# Substitutions in a minibinder against RPC12/RpoP

The target is DNA-directed RNA polymerase subunit RPC12/RpoP from Clostridium, or possibly one domain of it.

Target sequence: MAYLIEDCSNCGKKVSMSIAQTFWKGKVDTHASYFCKECGNLTEINWINEEPEDRILEVLREQDGLWNLQIRSQDKDRILIMKTLKDELNLGMDKIKEIIKNFDNLKLDGTKDEIEKMAYAFYKAGITAYIERIQ

Starting binder sequence: MIEEIIEKVKEKVKEEMKGKDEHEIPIFVSKMLFRVIYELDDEDRKEARKNRKKIWREAVKKAIEELNN

Here is the predicted structure of the unmutated complex.
Amino acid sequence: MAYLIEDCSNCGKKVSMSIAQTFWKGKVDTHASYFCKECGNLTEINWINEEPEDRILEVLREQDGLWNLQIRSQDKDRILIMKTLKDELNLGMDKIKEIIKNFDNLKLDGTKDEIEKMAYAFYKAGITAYIERIQ
Amino acid sequence: MIEEIIEKVKEKVKEEMKGKDEHEIPIFVSKMLFRVIYELDDEDRKEARKNRKKIWREAVKKAIEELNN
């Protein structure tokens, strides 16, 4: 779980916004919410199977943990890996090209839930991926 | 259906909230509601998503009430 200090949308006082992700059956949702003690404002923001803003992901990686995924791949798996990165994980082709430059030691990082989604996508494609917590 | 979802989420959050601050209840409700909604049939899931804000607010209120009792 991670936290950001925000201004209450109703009264402007500082609040601690809680941020969490949930991975379930191949999907990741991101949730943010706060309860303002000053005015009683109760707010939720959701990214349902959708990538949140970069600042949300950065706070999650810093406070909730950074994970990586590694694939030890062979040339025969190259196209399948590229297809999975593009179709299931929605990565841009420039990023995919950069990732596959070091194809024999492919490495990705993210939040736990992002990495679990990646591992699930590769598993469905028949590709074994290894995950571990870095921080 | 909506009332059943509210009660189910409240009970799941109650299990998770022992010894935790009531400020964390809203985010735990969000997490449990996500899982409950994905387990519904397509028609019920669509209705639950349409009413998500109401369901979330009611489940949060009920969970806070139980924590204070």

However plausible they seem, all structures and binding effects described here are computed predictions, not measurements.

## p.Glu24Asp/p.Trp56Phe

The mutant p.Glu24Asp/p.Trp56Phe ranks better than the starting design and becomes the parent sequence. In binder helix 2, the shorter Asp24 keeps the hydrogen bond to target Tyr3 and adds one to target Ser18, which binder His23 now also bonds. In helix 3, Phe56 retains the tryptophan's contacts with target Leu42 and Glu44 but gives up Ser33 and Thr43. Either substitution could account for the gain.

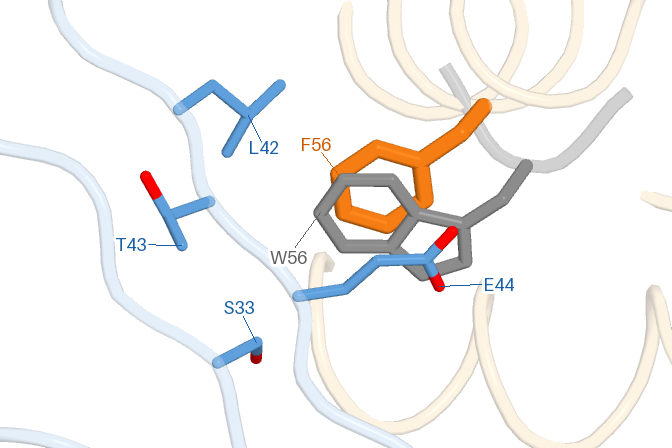
Binder p.Trp56Phe beside target Ser33, Leu42, Thr43 and Glu44, with the old side chain gray, the new one orange and the target's residues blue. These views use one predicted model apiece and draw its polar contacts as dashes; the description keeps to bonds found in a majority of the models.

## p.Ile27Glu

With p.Ile27Glu, predicted binding is reduced, and the parent sequence stays. Binder Ile27, in helix 2, lies against target Met1, Ser18, His31 and Ala32. Glutamate keeps these neighbors and adds side-chain hydrogen bonds to target His31 and Ser33. These probably fail to repay the cost of stripping water from a carboxylate.

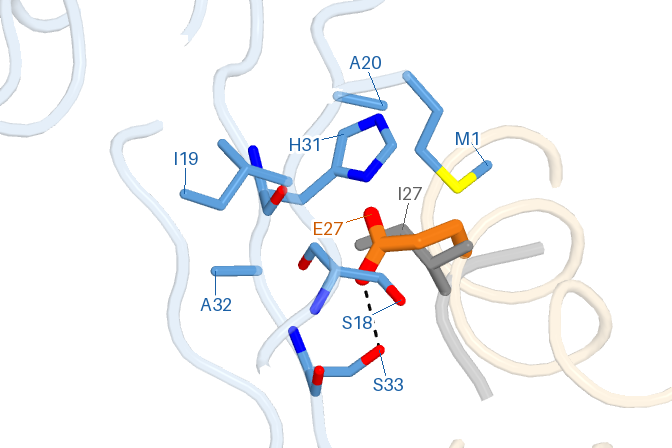
Binder p.Ile27Glu among target Met1, Ser18, His31, Ala32 and Ser33.

## p.Arg52Tyr

The substitution p.Arg52Tyr is predicted to be harmless but brings no gain, so it is not kept. Binder Arg52, in helix 3, forms a salt bridge with target Glu44, whereas tyrosine hydrogen-bonds to that glutamate and rests against it. A neutral donor apparently serves as well as a charge.

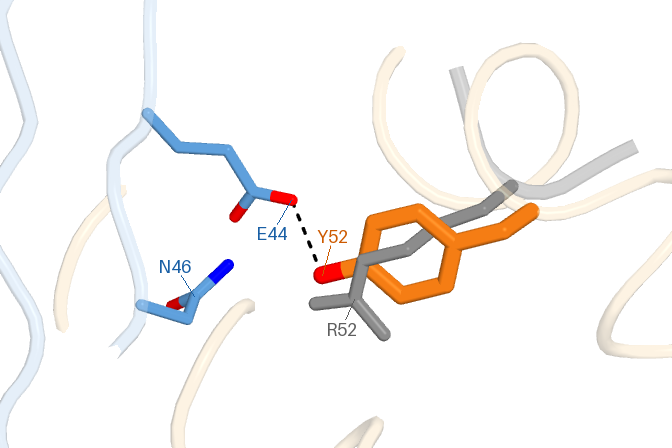
Binder p.Arg52Tyr near target Glu44 and Asn46.

## p.Lys31Met

Predicted binding is greatly improved by p.Lys31Met, and this mutant becomes the parent sequence. Binder Lys31, in helix 2, touches target His31 without forming a salt bridge. Methionine keeps that contact and also reaches target Thr22. The likely benefit is the removal of an unpaired charge from the face of the target's strands, where a neutral side chain sheds water more cheaply.

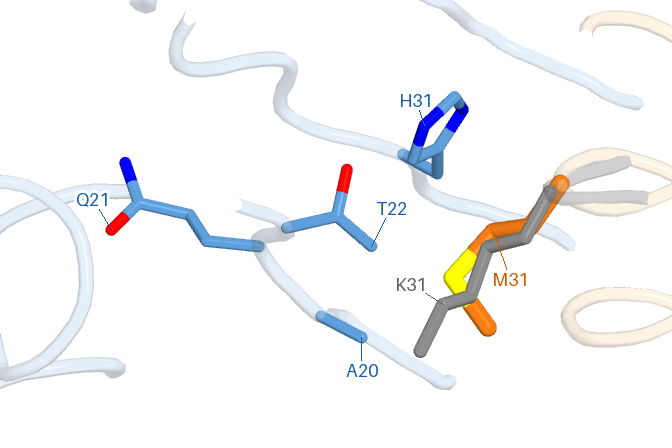
Binder p.Lys31Met beside target Ala20, Gln21, Thr22 and His31.

## p.Ile27Val/p.Lys61Arg

The mutant p.Ile27Val/p.Lys61Arg outperforms the parent sequence in silico and replaces it. Binder Val27 keeps the isoleucine's contacts with target Ser18, Ile19, Ala20 and His31, exchanging Met1 for Ala32. Binder Arg35 also gains a hydrogen bond to target Thr22. Position 61, in helix 3, has no lasting target contact with either side chain. A snugger fit of the smaller valine is plausible, although its effect is not isolated.

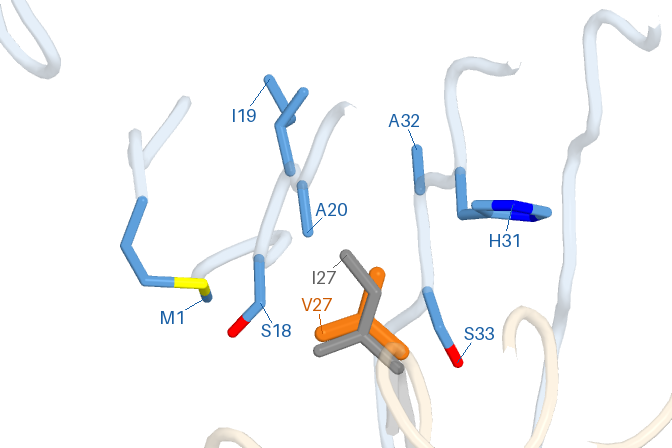
Binder p.Ile27Val among target Met1, Ser18, Ile19, Ala20, His31 and Ala32.

## p.Met31Phe/p.Phe56Ile

Combining p.Met31Phe/p.Phe56Ile gives a much poorer predicted binder, which is set aside. Binder Phe31 meets the same target residues as methionine: Ala20, Thr22 and His31. Binder Ile56 keeps target Leu42 but loses Glu44, and binder Pro26 parts from that leucine. A rigid ring may fit badly at position 31, or a branched side chain may cover too little surface at 56.

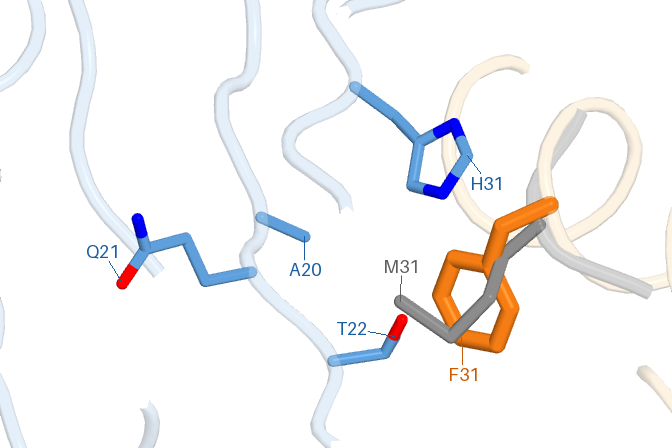
Binder p.Met31Phe beside target Ala20, Gln21, Thr22 and His31.

## p.Pro26Ala/p.Phe56Tyr

The mutant p.Pro26Ala/p.Phe56Tyr ranks far worse, leaving the parent sequence in place. Binder Pro26, in helix 2, and Phe56 both lean on target Leu42, and neither replacement holds a stable contact. The binder shifts, and its His23 loses its hydrogen bonds to target Ser16. A smaller surface at 26 or an added hydroxyl at 56 could disturb the nonpolar cluster around the leucine.

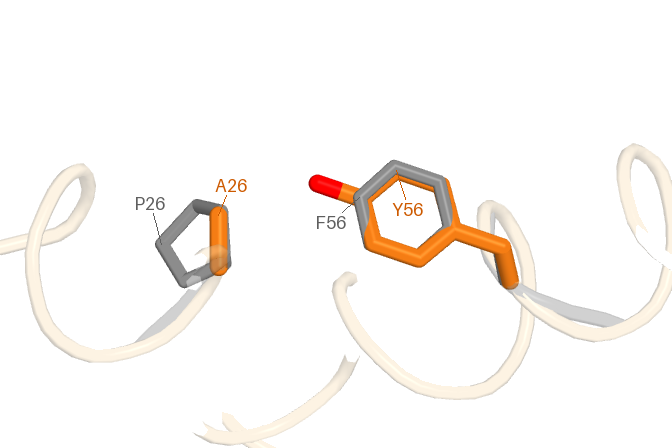
Binder p.Pro26Ala/p.Phe56Tyr, with the old binder laid onto the new pose and no target residue near enough to draw.

## p.Asp24Leu/p.Arg57Phe

The pair p.Asp24Leu/p.Arg57Phe is predicted to be very harmful and is dropped. In the parent sequence, binder Asp24 hydrogen-bonds to target Tyr3 and Ser18, while Arg57, in helix 3, touches target Leu42. The mutant cannot be placed reliably on the target, so its contacts are unknown. Leucine's inability to form the aspartate's bonds is one possible cause.

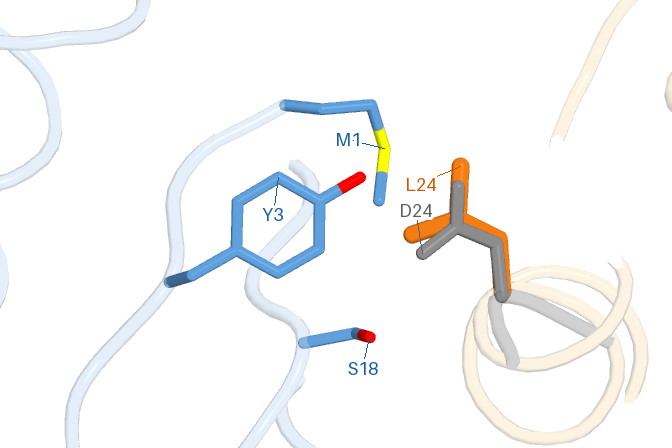
Binder p.Asp24Leu, laid onto the parent sequence's pose, near target Met1, Tyr3 and Ser18.

## p.Arg57Thr

Predicted binding is essentially unchanged by p.Arg57Thr, and arginine is retained. Threonine touches target Leu42 as arginine does, which suggests that this binder position needs neither length nor positive charge.

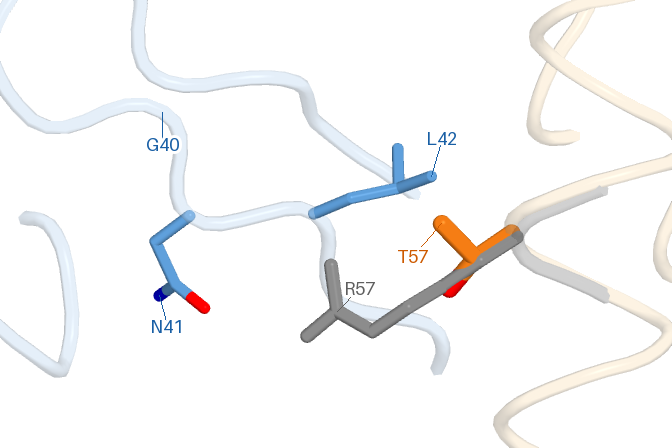
Binder p.Arg57Thr near target Gly40, Asn41 and Leu42.

## p.Pro26Trp/p.Arg52Phe

The mutant p.Pro26Trp/p.Arg52Phe underperforms badly in silico and is discarded. No dependable binding arrangement emerges. Tryptophan may be too bulky where binder Pro26 meets target Leu42. Phenylalanine at binder position 52, unlike arginine or tyrosine, also offers target Glu44 no hydrogen bond donor. The two effects cannot be separated.

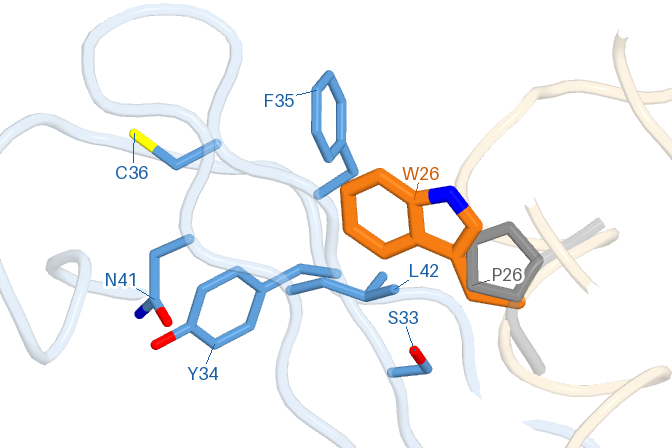
Binder p.Pro26Trp, laid onto the parent sequence's pose, near target Ser33, Tyr34, Phe35 and Leu42.

## p.Asp24Glu/p.Pro26Lys

With p.Asp24Glu/p.Pro26Lys, the design ranks worse, and the parent sequence stands. Binder Glu24 still touches target Met1 but lacks the aspartate's bonds to Tyr3 and Ser18. Binder Lys26 loses the proline's contact with target Leu42, and the binder shifts. Because glutamate bonds to target Tyr3 in the starting design, suspicion falls on the loss of proline, though neither substitution is tested alone here.

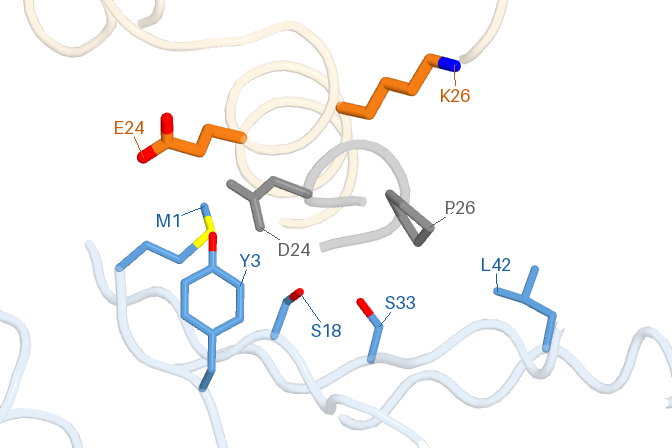
Binder p.Asp24Glu/p.Pro26Lys with target Met1, Tyr3, Ser18, Ser33 and Leu42.

## p.Val60Phe

The mutant p.Val60Phe ranks about level with the parent sequence and is not adopted. Binder Val60, in helix 3, touches target Leu42, and phenylalanine extends this contact to target Phe35. There seems to be room for a ring, but the extra contact brings no clear predicted benefit.

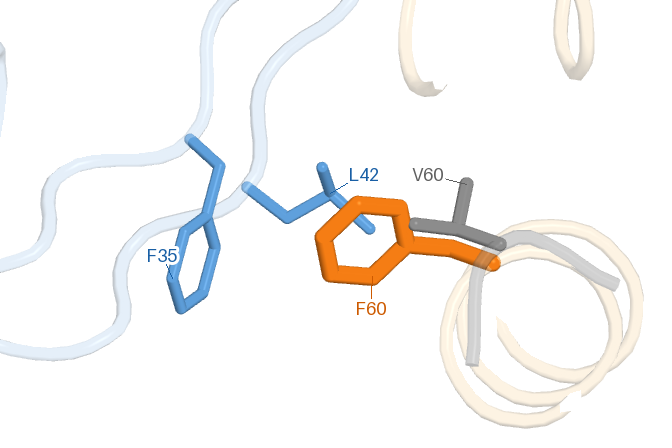
Binder p.Val60Phe beside target Phe35 and Leu42.

## p.Glu39Asp

Shortening a helix 2 side chain with p.Glu39Asp leaves predicted binding about unchanged, and glutamate stays. Binder Glu39 forms a salt bridge with Lys25 in a target loop, which aspartate does not sustain. The pair probably contributes little, as is common for charges exposed to water.

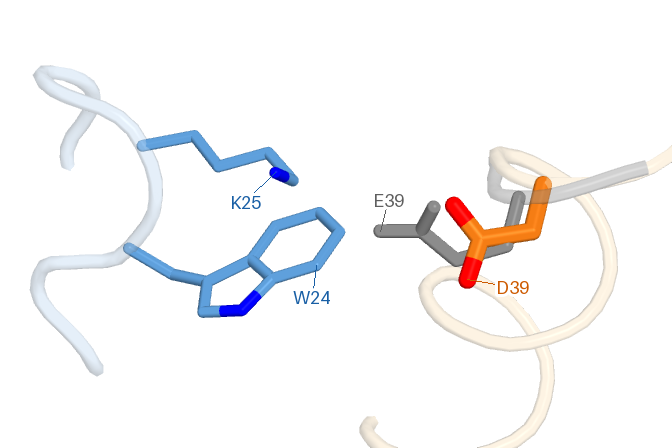
Binder p.Glu39Asp near target Trp24 and Lys25.

## p.Phe28Leu

The substitution p.Phe28Leu is predicted to be harmless, though not helpful, and is not carried forward. Both side chains contact target Met1 from binder helix 2, so an aromatic ring appears unnecessary. Binder Asp24 loses its hydrogen bond to target Ser18, perhaps offset by a new backbone bond from binder His23 to that serine.

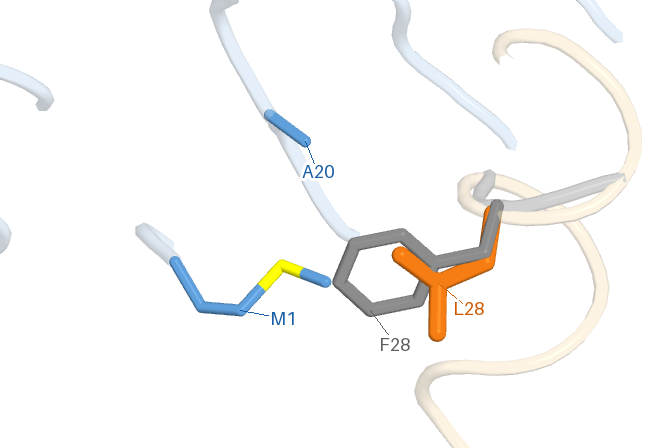
Binder p.Phe28Leu beside target Met1 and Ala20.

## p.Phe28Val/p.Ser30Arg

The mutant p.Phe28Val/p.Ser30Arg is a far poorer predicted binder and does not replace the parent sequence. Binder Val28 only grazes target Met1. In helix 2, Arg30 turns the serine's hydrogen bond with target Glu44 into a salt bridge and also bonds to target Asn46, but binder His23 loses its hold on target Ser16. The long arginine may pry the helix out of position, or valine may be too short to cover the methionine.

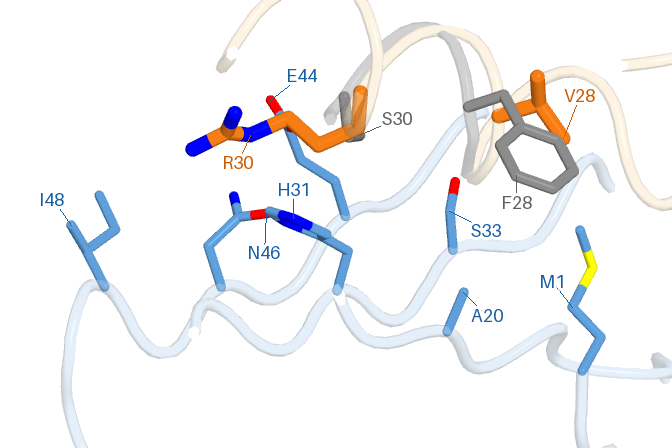
Binder p.Phe28Val/p.Ser30Arg with target Met1, His31, Glu44 and Asn46.

## p.Met31Thr/p.Phe34Thr

Under p.Met31Thr/p.Phe34Thr, predicted binding is about unchanged, so the parent sequence is kept. Binder Thr31 holds target His31 but loses Ala20 and Thr22. Binder Thr34, also in helix 2, keeps target His31 and Ile48 but loses Asn46. Unless the substitutions compensate for each other, this suggests that methionine's advantage over lysine lies more in neutrality than in reach.

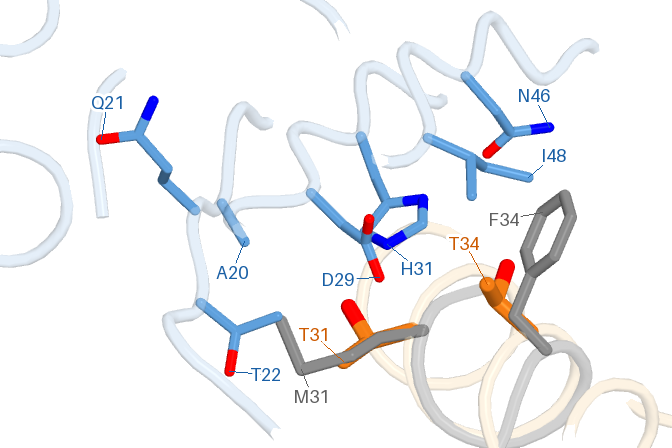
Binder p.Met31Thr/p.Phe34Thr with target Ala20, Thr22, His31, Asn46 and Ile48.

## p.Tyr38Asp

The mutant p.Tyr38Asp ranks neither clearly better nor worse and is not taken up. Binder Tyr38, in helix 2, rests against target Trp24 and Lys25. Aspartate still touches the tryptophan and forms a salt bridge with the lysine, apparently an even trade for the ring.

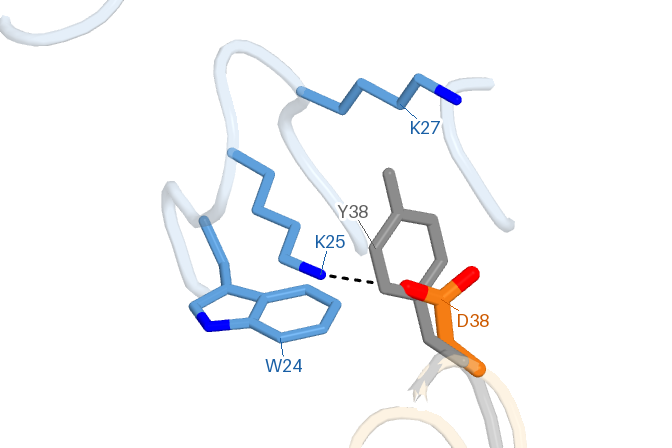
Binder p.Tyr38Asp near target Trp24, Lys25 and Lys27.

## The resulting design

The best design carries p.Glu24Asp/p.Ile27Val/p.Lys31Met/p.Trp56Phe/p.Lys61Arg. It ranks far better than the starting design, and its interface is predicted with confidence.

Final binder sequence: MIEEIIEKVKEKVKEEMKGKDEHDIPVFVSMMLFRVIYELDDEDRKEARKNRKKIFREAVRKAIEELNN

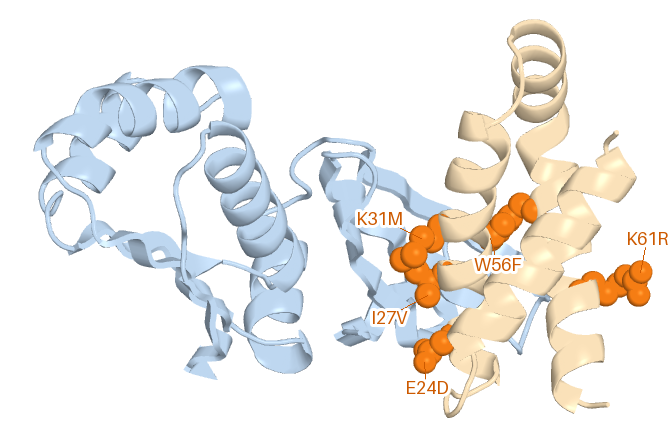
The whole final complex, with the target pale blue, the binder pale orange and side chains that differ from the start as orange spheres.

## What this target wants from a binder

The predictions favor a helix laid across the target's strands with uncharged side chains at its center. Binder position 27 suits a compact nonpolar residue such as valine against target Ser18, Ile19, Ala20, His31 and Ala32. Position 31 suits a neutral one such as methionine beside target Thr22 and His31. Glutamate at 27 and lysine at 31 are disfavored.

Around this center, the favored design has binder His23 and Asp24 hydrogen-bonding to target Tyr3, Ser16 and Ser18, and binder Pro26 and Phe56 covering target Leu42. Binder Ser30 and a donor at 52, either arginine or tyrosine, engage target Glu44, while phenylalanine or leucine at 28 covers target Met1. Every mutant that replaces Pro26 or Phe56 ranks worse, as do those with Leu24 or Arg30, although each carries a second substitution that may share the blame.

Binder positions 34, 38, 39, 57 and 60 appear more tolerant. The predictions do not reward added hydrogen bonds or salt bridges as such, and they favor avoiding any that come at the price of a buried charge or a crowded interface.